# An antibody Fv against a halobacterial DUF317 protein

The starting design is an antibody Fv that sits across loops, strands and a short helical stretch of its target, a DUF317 domain-containing protein from Halobacteria.

Target: MAVHNSREEGDRVGTLPGVVPFSLEYSTRLSWELGSRSVQDEEATLLGTWTHEGRKWRVSLFAVTSETALIRVRTPVGRERFYGAIRSELDSALQELESTPLWHRLE

Starting design: VH: QVQLVQSGAEVKKPGASVKVSCKASGYTFTDHSIHWVRQAPGQGLEWMGYIHPLNGSEKYNEKFRGKATMTSDTSASTAYMELSSLRSDDTAVYYCARAGDGKPYLGYWGQGTTVTVSS VL: DIVMTQSPSTLSASVGDRVTITCKASQDINKYLAWYQQKPGKAPKLLISDASTLQSGVPSRFSGSGSGTEFTLTISSLQPDDFATYFCQQDYSYPATFGQGTKLEIK

Folding the sequences together gives this model.
């Protein structure tokens, strides 16, 4: 069950900020400590980082294992939120980030 | 007072290339992407893609991949679009444009650069 | 790619007429649609964003409506300055496709 986030509103799915252009069917909000440590692990592979032109949100996608992924969301004031996700949802998330106007790749 | 000023008209022969410039002023150049839009004579508008000057990030309409190359020069606040292997059906007006603040709609446009490809 | 289809292709009207131009999307694009006006030899001018939001400096006789797949641009009382070509553009997903245009001519 894939849900496309609205660019205008807050969380309609309840886990990711509404400005993020994709949603996750299966996800868990992680503590900052666990999320931060997980992306520093050499096993986590950064797939890319995107930013919203004008709103200063940033989203990074990480492949962690063959079945798990991690999403890092940075708010405009610099706070980071981490979400654990199923690896298979990364293709859809990547496609949405690459196709949604005003989101552009930083790395 | 956002302003986009494009280079002048070009006449080229088939097989040549052309590089159109778009000089931006009135805002922080690295804060916004520059989009390119094509309009063939008597035809509608076609979105070609954009370049973001912050790090050179690009997005192309697949129709123009391999035909158009978008670059920017931050020190000159100028975006460029190069068209390669020109054909007569590349004859068109080429616009650069910038979105408004926080919205993707193209609120600021250059004056257009006419590229004519003829034998 | 999302195909945007405008109708009519050409519209003849007299000063004072109420005119309506329609834009249809090949898929649901929410309200992420803009209308542009273009006069010969000039760059397009943004009239309406987000389907119905009138841009600063645009006369109030212009209005837009619609969501999902069907959108309209209405000019309530046509003025001589309004004879131009009008384009819709979706900004839901890249490539940000335009409609083919509607030429509004003096009858």
């Amino acid at each position: 069950m894939a849900v496309h986030n609205s660019r205008e509103e807050g969380d309609r799915v309840g886990t990711l900020p509404g400005v993020v252009p994709f949603s996750l069917e299966y996800s868990t909000r992680l503590s900052w400590e666990l999320g931060s440590r997980s992306v520093q692990d050499e096993e986590a592979t950064l797939l890319g980082t995107w930013t919203h032109e004008g709103r200063k949100w940033r989203v990074s996608l990480f492949a962690v294992t063959s079945e798990t992924a991690l999403i890092r969301v940075r708010t405009p004031v610099g706070r980071e939120r981490f979400y654990g996700a199923i690896r298979s949802e990364l293709d859809s998330a990547l496609q949405e980030l690459e196709s949604t106007p005003l989101w552009h790749r930083l790395e | 007072q956002v302003q986009l000023v494009q280079s002048g008209a070009e006449v080229k022969k088939p097989g040549a290339s052309v590089k159109v410039s778009c000089k931006a002023s009135g805002y922080t150049f690295t804060d916004h992407s520059i989009h390119w839009v094509r309009q063939a004579p008597g035809q509608g508008l076609e979105w070609m893609g954009y370049i973001h000057p912050l790090n050179g990030s690009e997005k192309y309409n697949e129709k123009f991949r391999g035909k158009a190359t978008m670059t920017s020069d931050t020190s000159a606040s100028t975006a460029y679009m190069e068209l390669s292997s020109l054909r007569s059906d590349d004859t068109a007006v080429y616009y650069c444009a910038r979105a408004g603040d926080g919205k993707p709609y193209l609120g600021y446009w250059g004056q257009g650069t006419t590229v004519t490809v003829s034998s | 790619d999302i195909v945007m289809t405008q109708s009519p292709s050409t519209l003849s009207a007299s000063v004072g007429d109420r005119v309506t131009i329609t834009c249809k999307a090949s898929q649901d694009i929410n309200k992420y649609l803009a209308w542009y006006q273009q006069k010969p030899g000039k760059a397009p001018k943004l009239l309406i964003s987000d389907a119905s939001t009138l841009q600063s400096g645009v006369p109030s006789r212009f209005s837009g409506s619609g969501s999902g797949t069907e959108f309209t641009l209405t000019i309530s009382s046509l003025q001589p300055d309004d004879f131009a070509t009008y384009f819709c553009q979706q900004d839901y997903s890249y490539p940000a496709t335009f409609g083919q245009g509607t030429k509004l001519e003096i009858k």

Numbering is sequential along each chain shown. However plausible they look, the structures and binding effects here are computed, not measured.

Heavy-chain His32 and Ser33 hydrogen-bond to target Glu53, while heavy-chain Tyr50 and His52 lie against target His104. Heavy-chain Lys59 pairs with target Glu98, and heavy-chain Pro104 rests on target Pro101 and Leu102. The light chain meets the target's N-terminal loop around Arg7 and lays its own Tyr94 along target Ser99 to Pro101.

Each round mutates the reference, the best design so far, and is compared with it.

## The heavy-chain loops

Q: In round 1, what does heavy-chain K103M do in CDR-H3?

A: It underperforms in silico. The lysine only grazes target Leu102, so a hydrophobic replacement might seem suitable, yet the methionine variant has no reliable pose. That faint contact does not explain the loss.

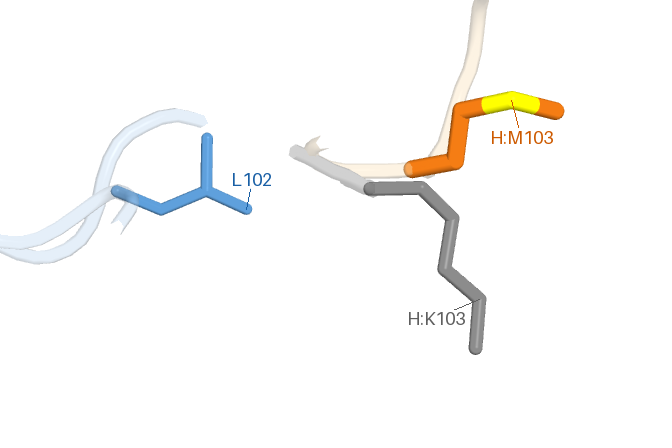
Heavy-chain K103M is overlaid on the reference pose near target Leu102, with the old side chain gray, the new one orange and the target blue. Each close-up shows one of several predicted models, with close polar atoms joined by dashes; a bond that most other predictions lack is treated as absent in the text.

Q: How does heavy-chain S33K+L54F, spanning CDR-H1 and CDR-H2, fare in round 2?

A: The pair is expected to reduce affinity. Heavy-chain Ser33 hydrogen-bonds to target Glu53 through both backbone and side chain, while heavy-chain Leu54 brushes target Leu106. The variant cannot be placed confidently, and neither mutation can be blamed alone.

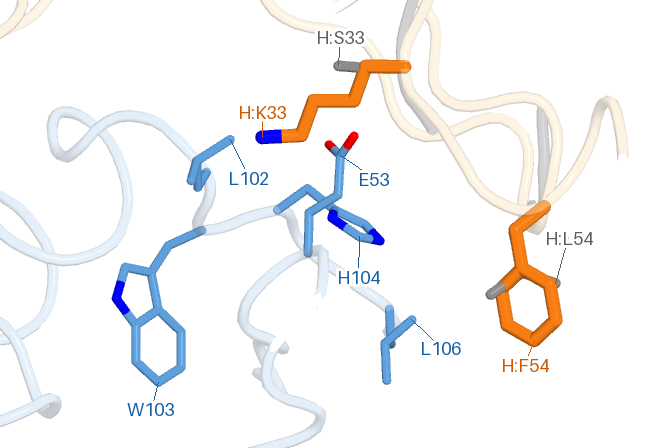
Heavy-chain S33K+L54F is overlaid on the reference pose near target Glu53, His104 and Leu106.

Q: What follows from heavy-chain Y50N, in CDR-H2, in round 3?

A: This variant underperforms in silico. The tyrosine ring lies against target His104, and with asparagine the pose is uncertain. A small amide probably cannot replace that broad surface.

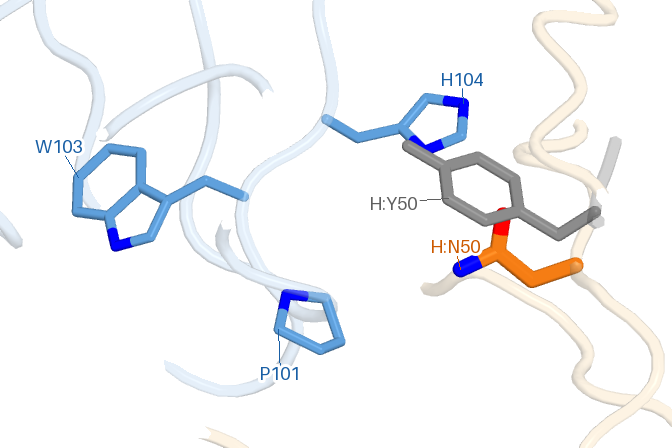
Heavy-chain Y50N is shown with target Pro101, Trp103 and His104.

Q: Round 4 stays in that loop: what about heavy-chain K59N?

A: Reduced affinity is expected. The lysine forms a salt bridge with target Glu98 and hydrogen-bonds to its backbone. Asparagine lacks both the charge and the reach, which may be why no dependable pose emerges.

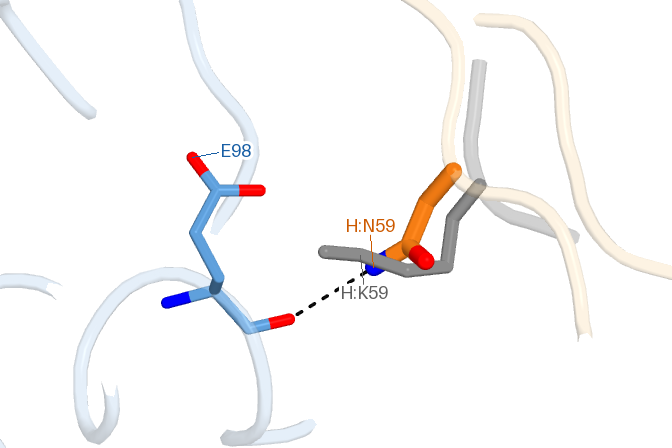
Heavy-chain K59N appears beside target Glu98.

Q: How does heavy-chain K103L compare in round 5?

A: It underperforms the reference in silico. As with methionine, a glancing contact with target Leu102 gives way to an unsettled pose. A hydrophobic neighbour is no guarantee that a hydrophobic residue will suit.

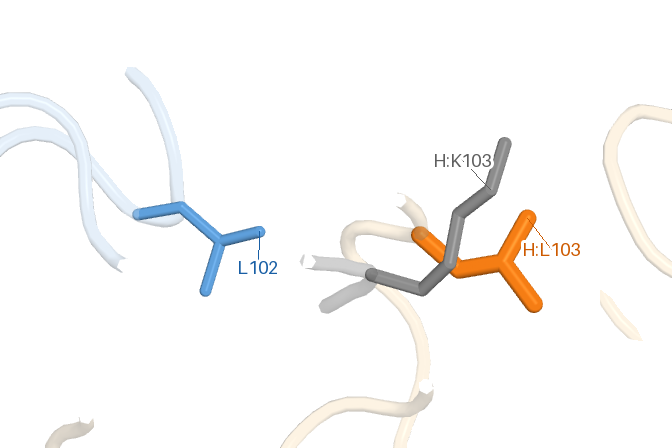
Heavy-chain K103L is drawn with target Leu102.

Q: What happens with heavy-chain S33R in round 6?

A: It is expected to reduce affinity. Arginine could in principle pair with target Glu53, but the variant has no convincing placement. Serine's close hydrogen bonds to that glutamate probably leave little room for a long side chain.

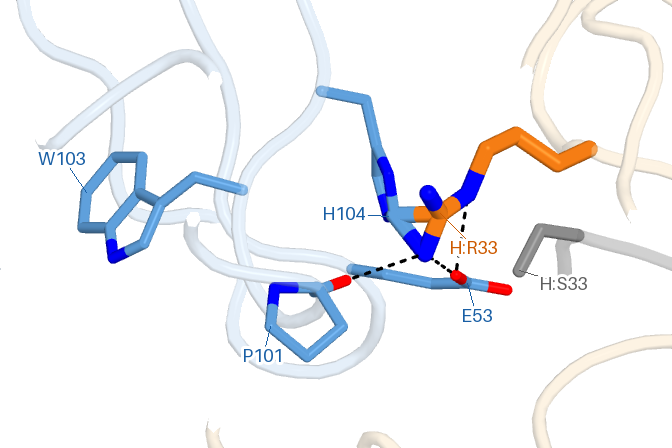
Heavy-chain S33R is shown among target Glu53, Pro101, Trp103 and His104.

Q: Round 7 changes charges in CDR-H1 and CDR-H3: what does heavy-chain H32K+K103E do?

A: The combination underperforms in silico. Heavy-chain His32 both touches and hydrogen-bonds to target Glu53, and lysine may not reproduce that fit. With the pose uncertain and the charge at heavy-chain position 103 also reversed, the cause stays open.

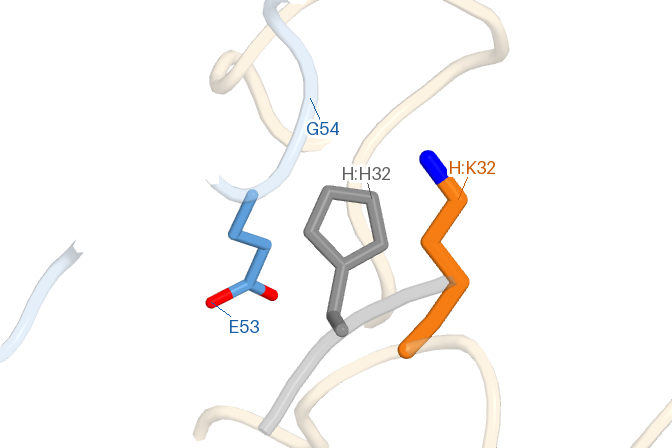
Heavy-chain H32K appears with target Glu53 and Gly54.

Q: And heavy-chain H52R, in CDR-H2, in round 8?

A: This mutation is expected to reduce affinity. The original histidine rests against target His104, whereas the arginine variant finds no reliable pose. A flexible, charged chain seems a poor substitute for a ring here.

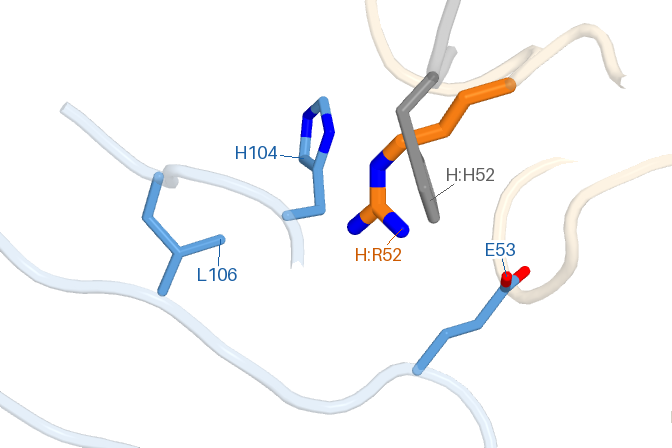
Heavy-chain H52R is drawn with target Glu53, His104 and Leu106.

## CDR-L3 and the target helix

Q: What does light-chain S93L change in round 9?

A: It performs about the same in silico. The serine skims target Ser99 and Pro101, and leucine settles more fully against Ser99. The closer contact brings no clear predicted benefit, so the starting design remains the reference.

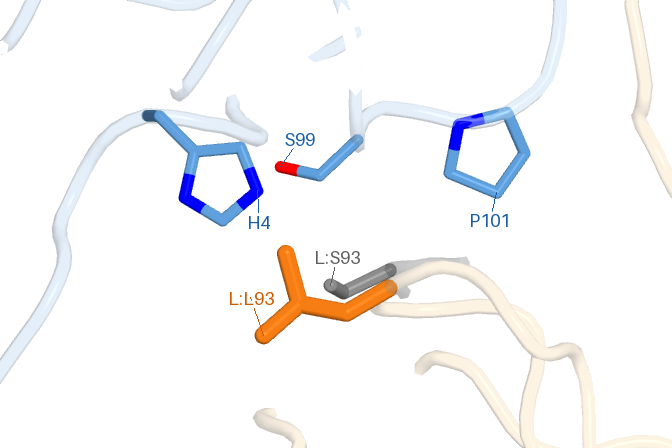
Light-chain S93L is shown with target His4, Ser99 and Pro101.

## The heavy chain along the target's strands

Q: How does heavy-chain S33Y do in round 10?

A: It underperforms in silico. Serine's hydrogen bonds to target Glu53 again give way to an uncertain pose. Every replacement tried here is much larger than serine, which suggests a size limit.

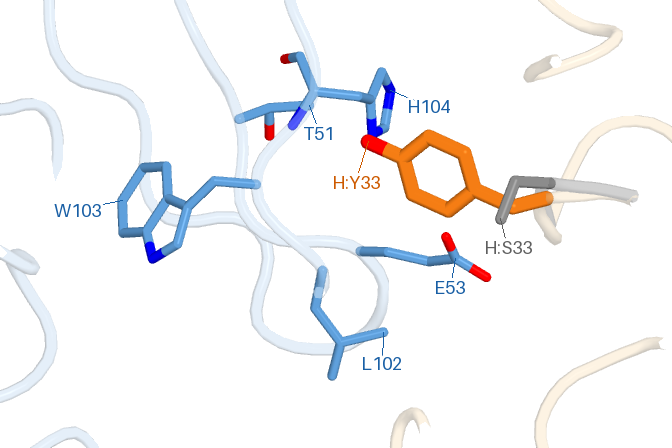
Heavy-chain S33Y is overlaid on the reference pose near target Thr51, Glu53 and His104.

Q: What of an aromatic ring in CDR-H3, heavy-chain K103Y, in round 11?

A: It is expected to reduce affinity, and the variant cannot be placed reliably. The lysine's marginal contact with target Leu102 offers no explanation. Since every replacement removes a positive charge, electrostatics or loop shape may matter.

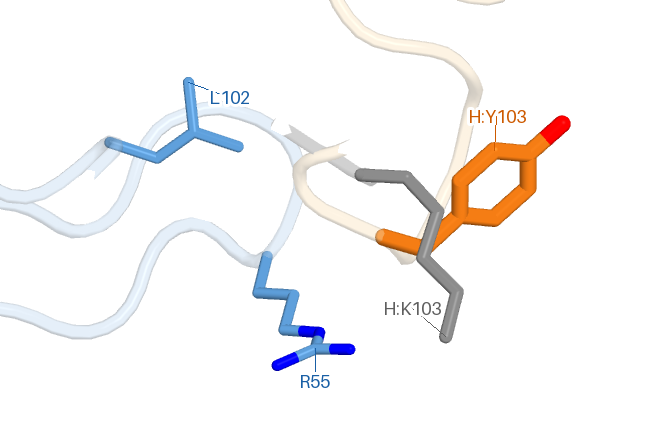
Heavy-chain K103Y appears with target Arg55 and Leu102.

Q: What of an aromatic swap in CDR-H2, heavy-chain H52Y, in round 12?

A: It outperforms the reference in silico by a wide margin. Histidine lies against target His104 alone, while tyrosine keeps that contact and also reaches target Thr51. Set beside the arginine result, this suggests that a larger flat ring, able to span both strands, suits the site better than length alone. This variant becomes the reference.

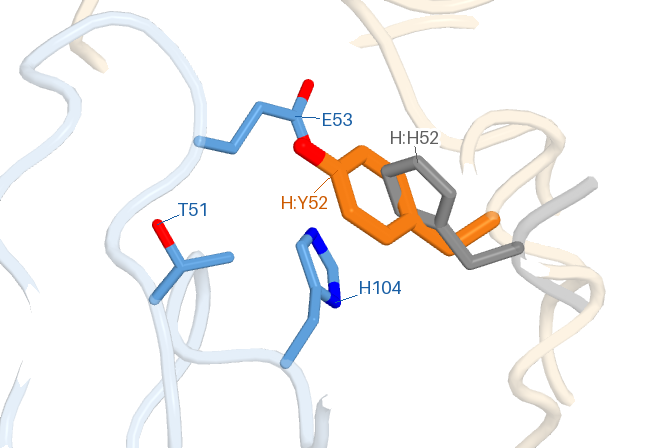
Heavy-chain H52Y is shown with target Thr51, Glu53 and His104.

Q: In round 13, how does heavy-chain L54Y+A99F, in CDR-H2 and CDR-H3, compare?

A: The pair is expected to enhance affinity. Neither original residue holds a steady target contact in the reference. Now heavy-chain Tyr54 lies against target Arg55 and Leu106, and heavy-chain Phe99 meets target Leu102, plausibly covering nonpolar surface that the smaller residues leave open.

Nearby, heavy-chain Thr30 gains a backbone hydrogen bond to target Arg55. Heavy-chain Asp31 gains a salt bridge to that arginine and a backbone hydrogen bond with target Gly54. Meanwhile, light-chain Asp91 and Tyr92 lose their packing against target Pro101 and His4, respectively. Both mutations enter the reference, and neither can be credited alone.

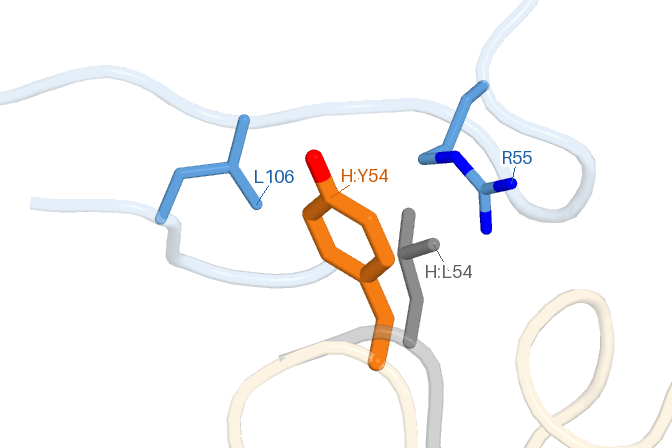
Heavy-chain L54Y is drawn with target Arg55 and Leu106.

## CDR-L3 and the rim of the interface

Q: What does light-chain S93N+Y94A do in round 14?

A: It underperforms in silico. In the reference, light-chain Ser93 touches target Ser99, while light-chain Tyr94 covers target Ser99, Thr100 and Pro101 and shares a backbone hydrogen bond with Ser99. Neither replacement keeps a steady contact, and the pose shifts.

Heavy-chain Phe99 picks up target Pro101, but heavy-chain Thr30, Tyr50 and Lys59 lose hydrogen bonds to target Arg55, His104 and Glu98, respectively. Losing the tyrosine ring is the likelier cause, given the earlier tolerance of light-chain S93L, though this round does not isolate it.

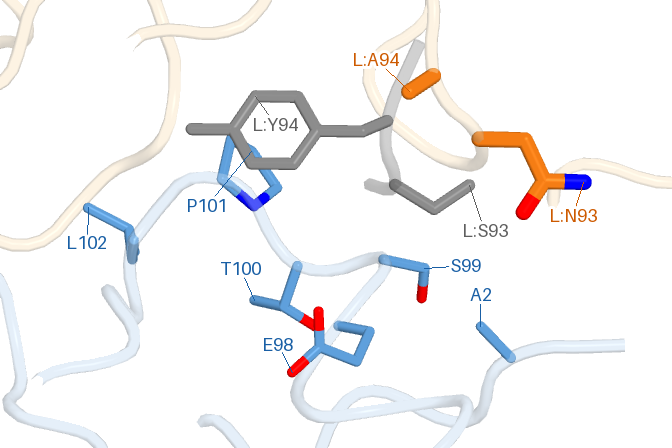
Light-chain S93N+Y94A appears with target Ala2 and Glu98 through Leu102.

Q: Round 15 lengthens an acidic side chain in CDR-H1: how does heavy-chain D31E fare?

A: Predicted affinity is essentially unchanged. Glutamate forms a salt bridge with target Lys56 in place of aspartate's bonds to target Gly54 and Arg55, and heavy-chain Thr30 loses its hydrogen bond to that arginine. The trade seems roughly even, and the reference keeps aspartate.

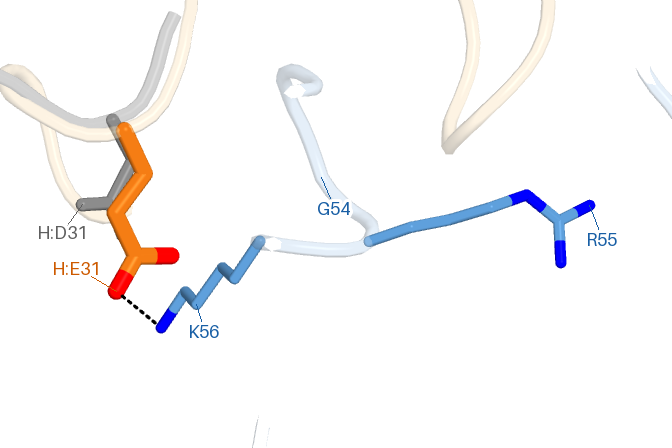
Heavy-chain D31E is shown with target Gly54, Arg55 and Lys56.

Q: What comes of heavy-chain S57T + light-chain K31L, in CDR-H2 and CDR-L1, in round 16?

A: The variant roughly matches the reference in silico. Heavy-chain Ser57 only brushes target Arg105 in this reference, whereas threonine hydrogen-bonds to its backbone. Light-chain Lys31, paired with target Glu8 at the start, has no steady partner at this stage, and neither does leucine. Neither mutation is carried forward.

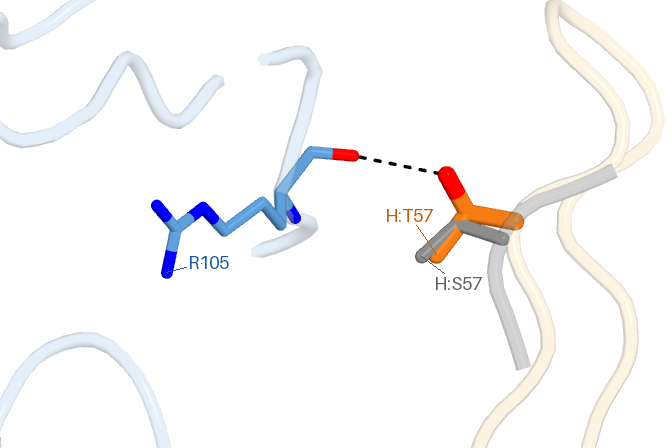
Heavy-chain S57T is drawn beside target Arg105.

Q: In round 17, what is the effect of light-chain D91A in CDR-L3?

A: It is expected to enhance affinity. Aspartate makes a backbone hydrogen bond to target Arg7, while alanine only grazes target Arg7 and Pro101, so these contacts do not explain the gain. One possibility is that alanine avoids the cost of partly burying a carboxylate that has no salt bridge to the target. The mutation is kept.

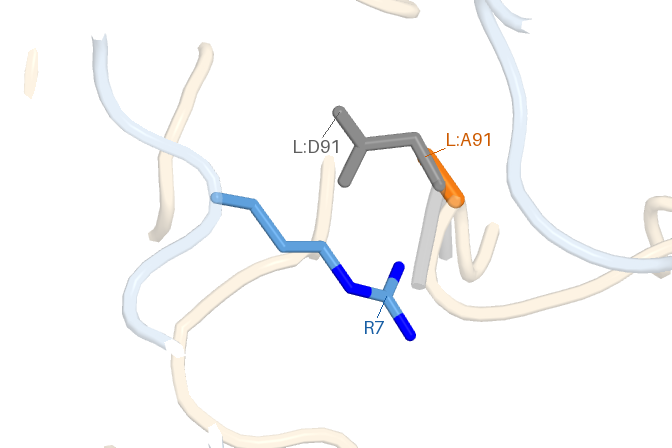
Light-chain D91A appears with target Arg7.

## The whole interface

The best design overall combines heavy-chain H52Y+L54Y+A99F with light-chain D91A. It far outperforms the starting design in silico, and its interface is predicted with confidence.

Final design: VH: QVQLVQSGAEVKKPGASVKVSCKASGYTFTDHSIHWVRQAPGQGLEWMGYIYPYNGSEKYNEKFRGKATMTSDTSASTAYMELSSLRSDDTAVYYCARFGDGKPYLGYWGQGTTVTVSS VL: DIVMTQSPSTLSASVGDRVTITCKASQDINKYLAWYQQKPGKAPKLLISDASTLQSGVPSRFSGSGSGTEFTLTISSLQPDDFATYFCQQAYSYPATFGQGTKLEIK

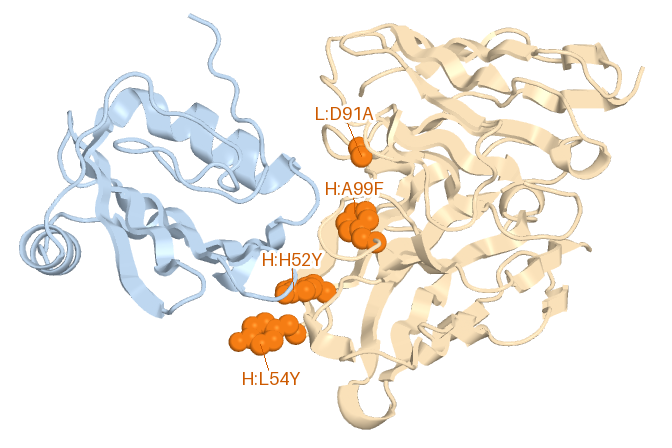
The final complex shows the target in pale blue and the binder in pale orange, with side chains that differ from the start as orange spheres.

The predictions favor aromatic side chains over the target's strands and adjoining loops. Heavy-chain Tyr50 and Tyr52 cover target His104, with Tyr52 extending to target Thr51. Heavy-chain Tyr54 and Phe99, supported only as a pair, reach target Arg55, Leu106 and Leu102. Light-chain Tyr94 appears to steady the pose along target Ser99 to Pro101.

Around these rings, the favored polar residues fit their partners closely: small heavy-chain Ser33, alongside His32, at target Glu53; long, positive heavy-chain Lys59 at target Glu98; and either acidic residue at heavy-chain position 31 near target Arg55 and Lys56. Light-chain position 91 does better with alanine than with aspartate.

The predictions argue against bulk at heavy-chain position 33, arginine at heavy-chain position 52, and trimming heavy-chain Tyr50, heavy-chain Lys59 or, probably, light-chain Tyr94. They also favor leaving heavy-chain Lys103 in place, however little of the target it appears to touch.